Swapping side chains in an antibody Fv against lactoylglutathione lyase

The target is lactoylglutathione lyase from the Asgard group.

Target sequence: MHHIGIAVKDIKKSIKHHEKVLGYKLSSEIVFDSIQKCNVAMLHHPDDNKVGIELVEPVGEDAPVVNHLKKNIHLYQLAYEVENIEEVLSKARQNGSIIISKPEPSVLFNQKKIAFIFTPDRYIIEFVEK

Starting Fv, with heavy and light chains each numbered sequentially: VH: QVQLQESGPGLVKPSETLSLTCTVSGFSIEFKFMHWVRQAPGKGLEWLGVITYIGNTKYNTPFTSRLTISVDTSKNQFSLKLSSVTAADTAVYYCARLDPSTPVHWGQGTLVTVSS VL: EIVLTQSPDFQSVTPKEKVTITCRASQSINRNLHWYQQKPDQSPKLLIKHASTLESGIPSRFSGSGSGTDFTLTINSLEAEDAATYYCQQSFSTLRTFGQGTKLEIK

Structure prediction before any mutation:
Amino acid sequence: MHHIGIAVKDIKKSIKHHEKVLGYKLSSEIVFDSIQKCNVAMLHHPDDNKVGIELVEPVGEDAPVVNHLKKNIHLYQLAYEVENIEEVLSKARQNGSIIISKPEPSVLFNQKKIAFIFTPDRYIIEFVEK
Amino acid sequence: QVQLQESGPGLVKPSETLSLTCTVSGFSIEFKFMHWVRQAPGKGLEWLGVITYIGNTKYNTPFTSRLTISVDTSKNQFSLKLSSVTAADTAVYYCARLDPSTPVHWGQGTLVTVSS
Amino acid sequence: EIVLTQSPDFQSVTPKEKVTITCRASQSINRNLHWYQQKPDQSPKLLIKHASTLESGIPSRFSGSGSGTDFTLTINSLEAEDAATYYCQQSFSTLRTFGQGTKLEIK
Repeated sequence: MHHIGIAVKDIKKSIKHHEKVLGYKLSSEIVFDSIQKCNVAMLHHPDDNKVGIELVEPVGEDAPVVNHLKKNIHLYQLAYEVENIEEVLSKARQNGSIIISKPEPSVLFNQKKIAFIFTPDRYIIEFVEK
Repeated sequence: QVQLQESGPGLVKPSETLSLTCTVSGFSIEFKFMHWVRQAPGKGLEWLGVITYIGNTKYNTPFTSRLTISVDTSKNQFSLKLSSVTAADTAVYYCARLDPSTPVHWGQGTLVTVSS
Repeated sequence: EIVLTQSPDFQSVTPKEKVTITCRASQSINRNLHWYQQKPDQSPKLLIKHASTLESGIPSRFSGSGSGTDFTLTINSLEAEDAATYYCQQSFSTLRTFGQGTKLEIK
């Protein structure tokens, strides 16, 4: 598992809360993801730095994550690191998942390719290619 | 207008500690990663380290025993100390913001000479 | 540590010529390679970010390409003002590194 995505209304307030209360450390600057229309930031915990927290704050009412926030759904995605993103998307499609997006470079993950699927169990998975 | 300004003594004796401060104006260093880079005369750029606004650091491997970077977010400043200097530490020292996903900014640099 | 190796170290060039500078990384850095120009007694200036994206205000004669380990900076029609030292820099690792530099001089 690469990270857990959390939709938030105020990314700066959320960063400080995670730092002060849970001991997380900011592991990226706050950056704008133009594909998701969101401000995003990564946090990692020094005692277990393998799985990060991605905070996702919508910019404008057109951001896809706005619908999750309106429904009070904040734990909104799981992300997994994969060797070959095209192969994994092909398997996901063949096994009942809906491909939400084609592979695109991630501003947050060092330009690694990311893509999103919607599983048959109706939740979002992100893939991050190595 | 964004400005990063290095300040500190331009001359440091061998074996003493080199100390510099970067004062940032035009943006807040809160939630930012701020860097130090140096350049010996006639040589290339050498990355020294990075600090987050709450004081988390990463140093270039050769400097881990001698380098300390610190931050004062309330003053919008961050600082560098390099202990046990030699003539090899003579360089122009730059402070910088180096995340190309946001605007990149460099200070103008300050020459520090290590000489008896 | 990710080592960046530039080629050539030095090149003497005639105005209006096409100039190519390469940067090779010791491991894949995807597109996390940035190009800087530095003139004597000046701070480095960002030219190209993320391998191929031209920074605002940089002349279109500059371009960048590459992904993974092999990257190229191109100046399609050299101007006299382009005499400078050029550095590649990677941001893939928290531990940033620079290439050793390529000095361009005008013949």

All structures and binding outcomes described here are model predictions, and none has been measured in an experiment.

The first mutant is light N30Q, and its predicted affinity is about the same as the starting design's. Light N30, in CDR-L1, only grazes N110 and K112 on the target. Glutamine carries the same amide one carbon farther out, where it brushes target K112 and K130. Trading one marginal polar contact for another seems to add little, and the starting design remains the running best.

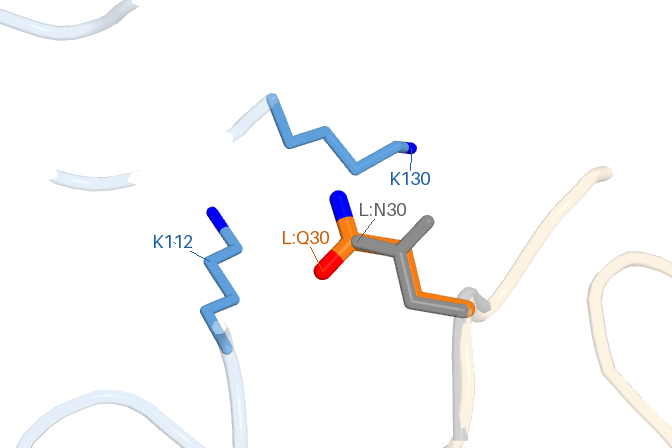
Light N30Q near target K112 and K130, with the old binder laid onto the new pose, the old side chain in gray, the new one in orange and target residues in blue. Each close-up shows one of several predicted models, with close polar atoms joined by dashes; a bond that most other predictions lack is treated as absent in the text.

Heavy K32N is predicted to bind far worse. The lysine, in CDR-H1, lies against target E29, placing a long, positively charged side chain beside an acidic one. Asparagine is shorter and neutral, so it plausibly gives up both the packing and the favorable charge. The model cannot place this mutant on the target with confidence, which leaves that explanation resting on the old contact alone.

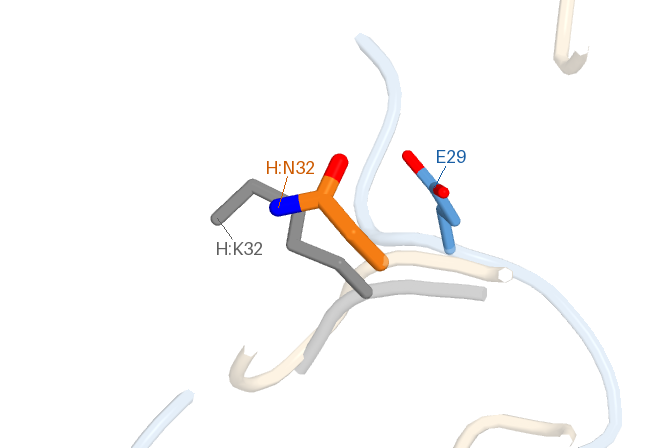
Heavy K32N beside target E29, with the mutant laid onto the earlier design's pose.

The calculation strongly disfavors heavy F31I + Y53N. In the running best, heavy F31 of CDR-H1 nestles among target K12, I15 and K16 on a helix and L26 and I30 on a loop. Heavy Y53, in CDR-H2, hydrogen bonds to target E19 and leans on L26. No reliable pose emerges for the mutant. Isoleucine may cover this patch less well than a flat ring, and asparagine may fall short of target E19, but the loss cannot be divided between swaps made together.

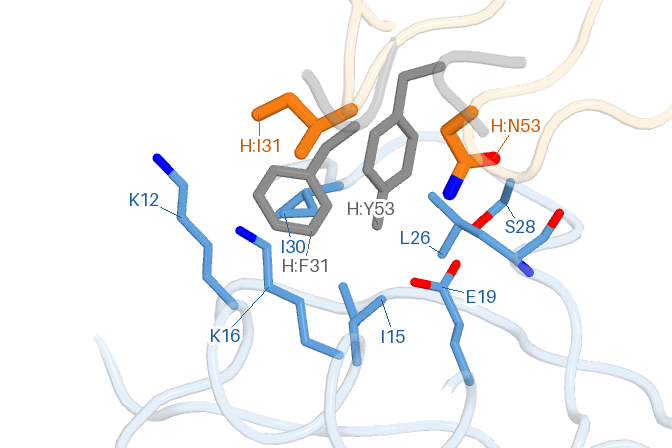
Heavy F31I + Y53N laid onto the earlier design's pose, with target K12, I15, K16, E19, L26, S28 and I30.

With light H50Q, the model finds binding about as likely as before. The histidine in CDR-L2 rests against target Q111, and the glutamine that replaces it does the same. Both are polar and of similar reach, which is probably all this contact asks for. The running best keeps its histidine.

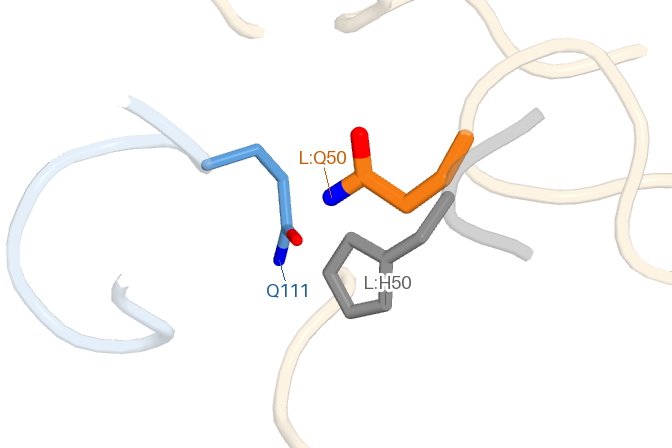
Light H50Q next to target Q111.

Heavy Y53R leaves predicted affinity essentially unchanged. The tyrosine's hydrogen bond to target E19 becomes a salt bridge, and the arginine lies along both E19 and L26. Arginine can evidently stand in for tyrosine here, perhaps because each has a polar tip on a body long enough to pack. A new salt bridge is not automatically a gain, since charged groups must shed some water to pair up. The swap is not carried forward.

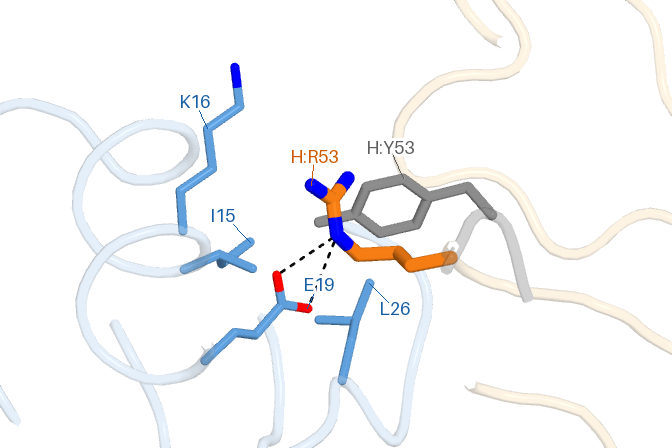
Heavy Y53R with target I15, K16, E19 and L26.

Heavy N56D is predicted to bind better. The asparagine in CDR-H2 already sits against target K25 and hydrogen bonds to it. Aspartate has nearly the same shape, keeps the packing and turns the hydrogen bond into a salt bridge. The likely advantage is that it adds a complementary charge where the geometry already fits. This mutant becomes the running best, and heavy D56 is carried forward.

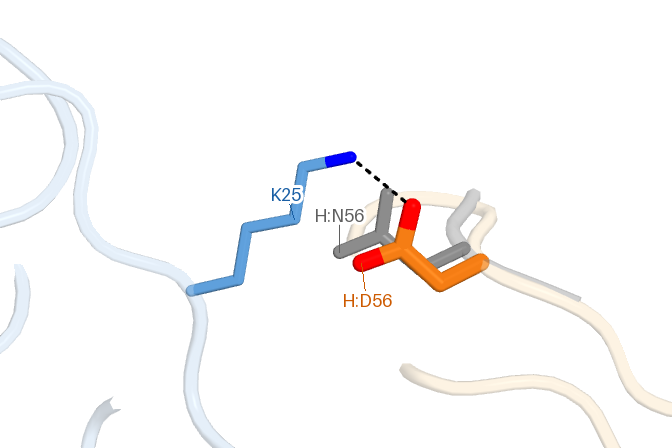
Heavy N56D beside target K25.

The calculation neither favors nor disfavors light R31Y. In the running best, this CDR-L1 arginine makes only glancing contact with target Q111, and tyrosine does no more. When a positive charge can be exchanged for an aromatic ring with so little effect, the side chain probably contributes little to the interface. The arginine stays.

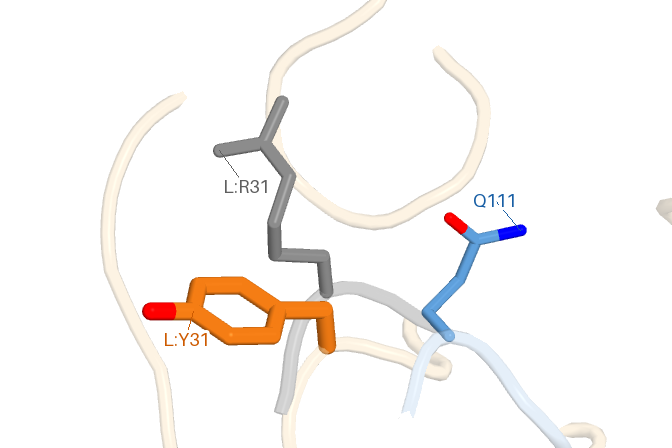
Light R31Y near target Q111.

Heavy F33T is far less likely to bind, by the model. The phenylalanine, in CDR-H1, stretches along the target loop at L26, S27, S28 and E29, and its backbone hydrogen bonds to E29. Threonine could in principle keep a backbone bond, but its small, branched side chain cannot cover the same surface. Lost packing is a reasonable guess at the cause, though the mutant yields no trustworthy pose to check it against.

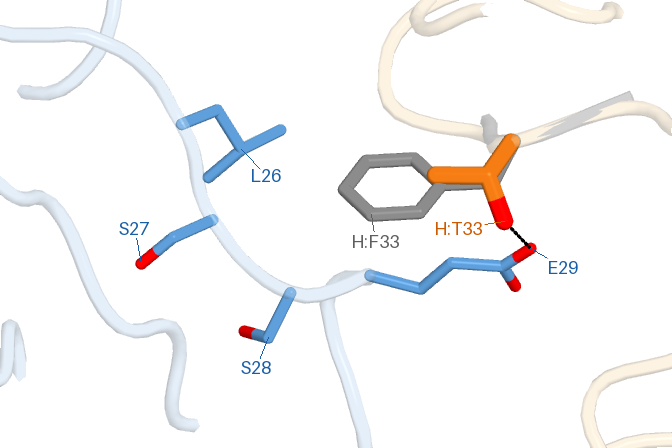
Heavy F33T with target L26, S27, S28 and E29.

For heavy F31Y + Y53N, predicted affinity is much lower. The first swap adds a hydroxyl to the ring that sits among target I15, L26, I30 and the side chains of K12 and K16. The second removes the tyrosine that hydrogen bonds to target E19. Burying a hydroxyl in a largely nonpolar site can be costly, and so can losing a polar partner. The model settles on no dependable complex, and either swap or both could be responsible.

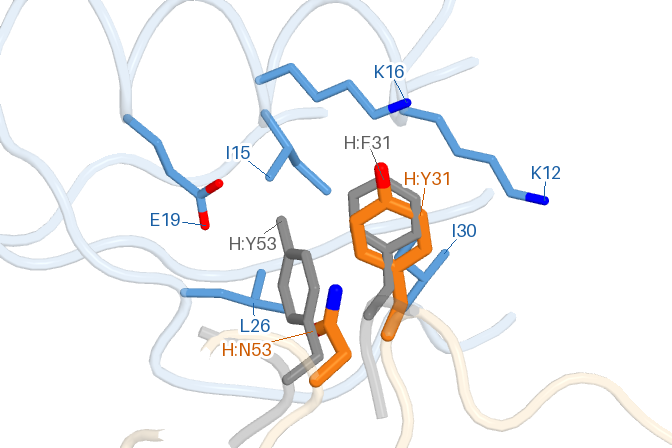
Heavy F31Y + Y53N among target K12, I15, K16, E19, L26 and I30.

Heavy F31G, made alone, is strongly disfavored by the calculation. Glycine removes the entire side chain that spans the target's helix at K12, I15 and K16 and its loop at L26 and I30, and it also loosens the backbone of CDR-H1. The mutant can no longer be confidently positioned. Because heavy Y53 is untouched, this shows that a change at heavy 31 can be enough for a large predicted loss, most likely by emptying that patch.

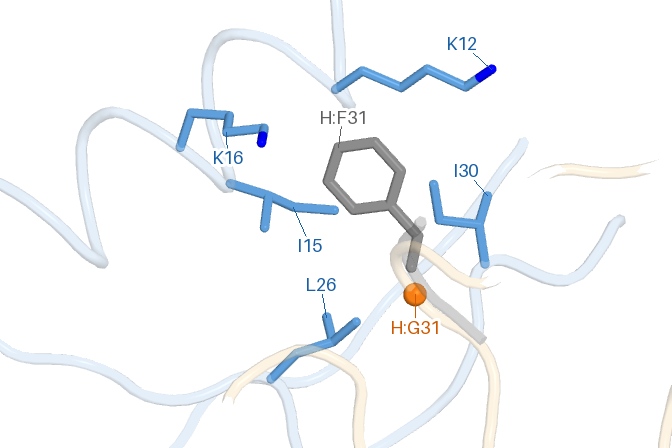
Heavy F31G laid onto the earlier design's pose, with target K12, I15, K16, L26 and I30.

Predicted affinity is higher with light N30L. Where asparagine only skims target N110 and K112, leucine settles against K112. A lysine has a long hydrocarbon stem beneath its charge, and a nonpolar side chain can pack there, which may be why leucine helps where the polar glutamine makes no difference. Elsewhere, a hydrogen bond from heavy S101 to the backbone of target V107 disappears, yet the mutant still comes out ahead. Light L30 joins heavy D56 in the running best.

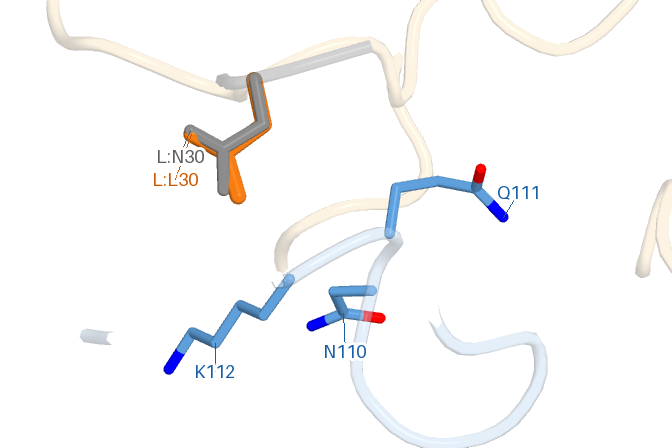
Light N30L with target N110, Q111 and K112.

Heavy R97N is predicted to bind worse. The arginine in CDR-H3 forms a salt bridge with target E29, while the shorter, neutral asparagine finds no lasting contact with the target. Other contacts shift as well: heavy T102 loses its hydrogen bond to target E29, and heavy Y53 no longer presses on target E19. New packing of heavy D99 against target E29 and of light N32 against target Q111 does not make up for this. The trouble is probably electrostatic, since E29 loses a positive partner and is left against an aspartate. Heavy R97 is retained.

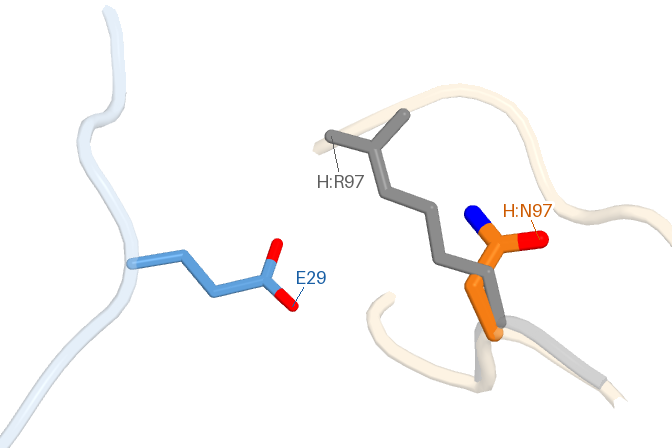
Heavy R97N and target E29.

By the model, heavy K32Y is much less likely to bind. Tyrosine offers plenty of surface in place of the lysine that rests on target E29, but the mutant has no convincing pose. A small neutral side chain and a large one have now both fared badly here. That suggests the position depends on lysine's positive charge, its slim and flexible shape, or both.

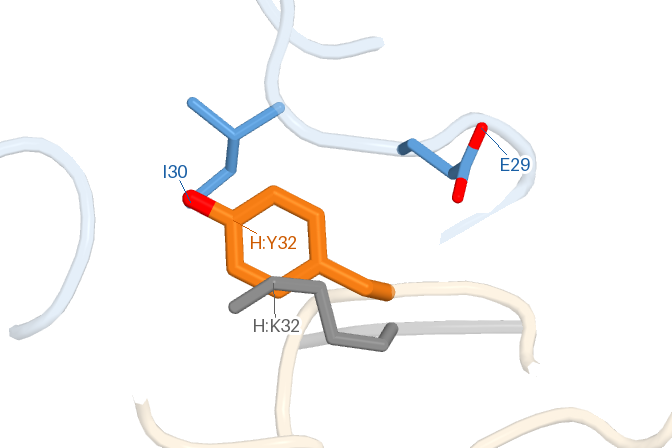
Heavy K32Y near target E29 and I30.

Heavy F31L + Y53L has far lower predicted affinity than the running best. Before the swaps, heavy F31 contacts target K12, I15, K16 and I30, and heavy Y53 both touches and hydrogen bonds to target E19. Leucine is hydrophobic, but it has no flat ring and its side chain cannot hydrogen bond. Hydrophobicity alone therefore seems insufficient for this pair of positions. The mutant's placement is uncertain, and the two swaps cannot be judged separately.

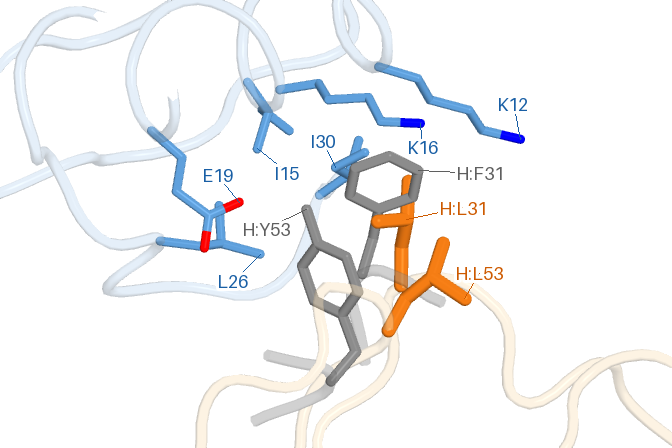
Heavy F31L + Y53L with target K12, I15, K16, E19, L26 and I30.

The calculation favors heavy D99N + S101P. Both swaps are in CDR-H3. Heavy D99 holds a negative charge close to target E29, whereas asparagine, similar in shape but neutral, hydrogen bonds to the glutamate and packs against it. Heavy S101 hardly reaches target V31 and V107, whereas proline's nonpolar ring sits against these valines. Heavy Y53 also gains packing with target L26, as does heavy T102 with target E29. Relief of repulsion and a better hydrophobic fit are both plausible causes, and neither swap is tested alone. Both are carried into the new running best.

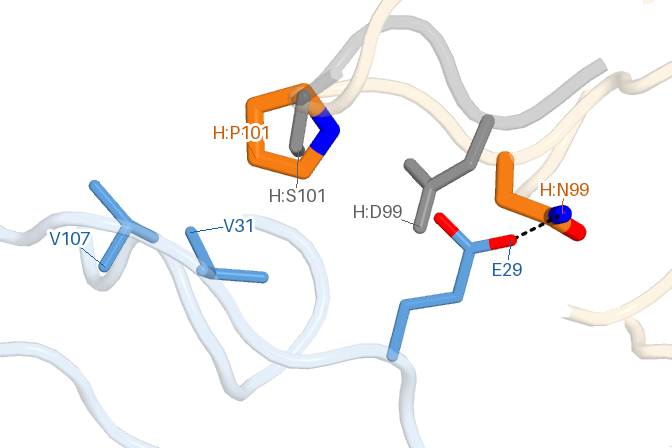
Heavy D99N + S101P with target E29, V31 and V107.

Heavy F33H + D56Y is less likely to bind, according to the model. Histidine at heavy 33 keeps the backbone hydrogen bond to target E29 and the packing with S27 and S28, but it hydrogen bonds to the backbone of L26 instead of packing against that residue. Tyrosine at heavy 56 lies against target K25 and P46 and gives up the salt bridge. Heavy Y53 loses its contact with target L26 too. The drop may reflect poorer coverage of that leucine, the missing charge pair, or both. Neither swap is kept.

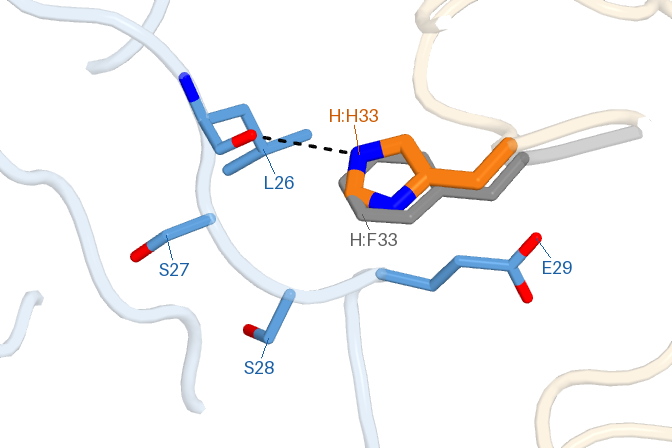
Heavy F33H with target L26, S27, S28 and E29.

The best design of the series carries heavy N56D + D99N + S101P and light N30L. It is predicted to bind far better than the starting design, and its interface is modelled with confidence.

Final Fv: VH: QVQLQESGPGLVKPSETLSLTCTVSGFSIEFKFMHWVRQAPGKGLEWLGVITYIGDTKYNTPFTSRLTISVDTSKNQFSLKLSSVTAADTAVYYCARLNPPTPVHWGQGTLVTVSS VL: EIVLTQSPDFQSVTPKEKVTITCRASQSILRNLHWYQQKPDQSPKLLIKHASTLESGIPSRFSGSGSGTDFTLTINSLEAEDAATYYCQQSFSTLRTFGQGTKLEIK

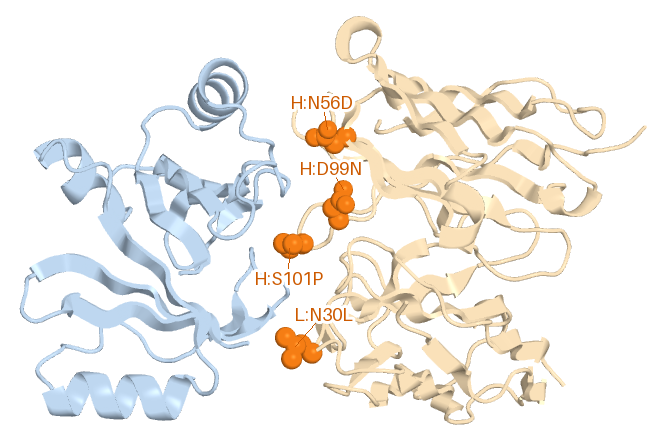
The whole final complex, with the target in pale blue, the binder in pale orange and the side chains that differ from the start as orange spheres.

Against this target, the predictions favor an interface carried mainly by the heavy chain. They prefer phenylalanine at heavy 31, between the target's helix around I15 and its loop at L26 and I30, and again at heavy 33, along target L26 to E29. Heavy 53 is suited by a long side chain with a polar tip for target E19, with tyrosine and arginine doing about equally well.

Around target E29, the favored arrangement is positive side chains at heavy 32 and 97, with neutral hydrogen bonding partners at heavy 99 and 102. Target K25 is best met by aspartate at heavy 56. Nonpolar side chains suit target K112, through leucine at light 30, and V31 and V107, through proline at heavy 101, although the proline's benefit is seen only together with asparagine at heavy 99. Light 31 and 50 each tolerate the swap tried there, with no predicted gain.

The calculations argue against shrinking the rings at heavy 31 and 33, replacing heavy F31 and Y53 together, and removing the positive side chains beside target E29. Leaving an acidic side chain next to that glutamate is probably best avoided as well.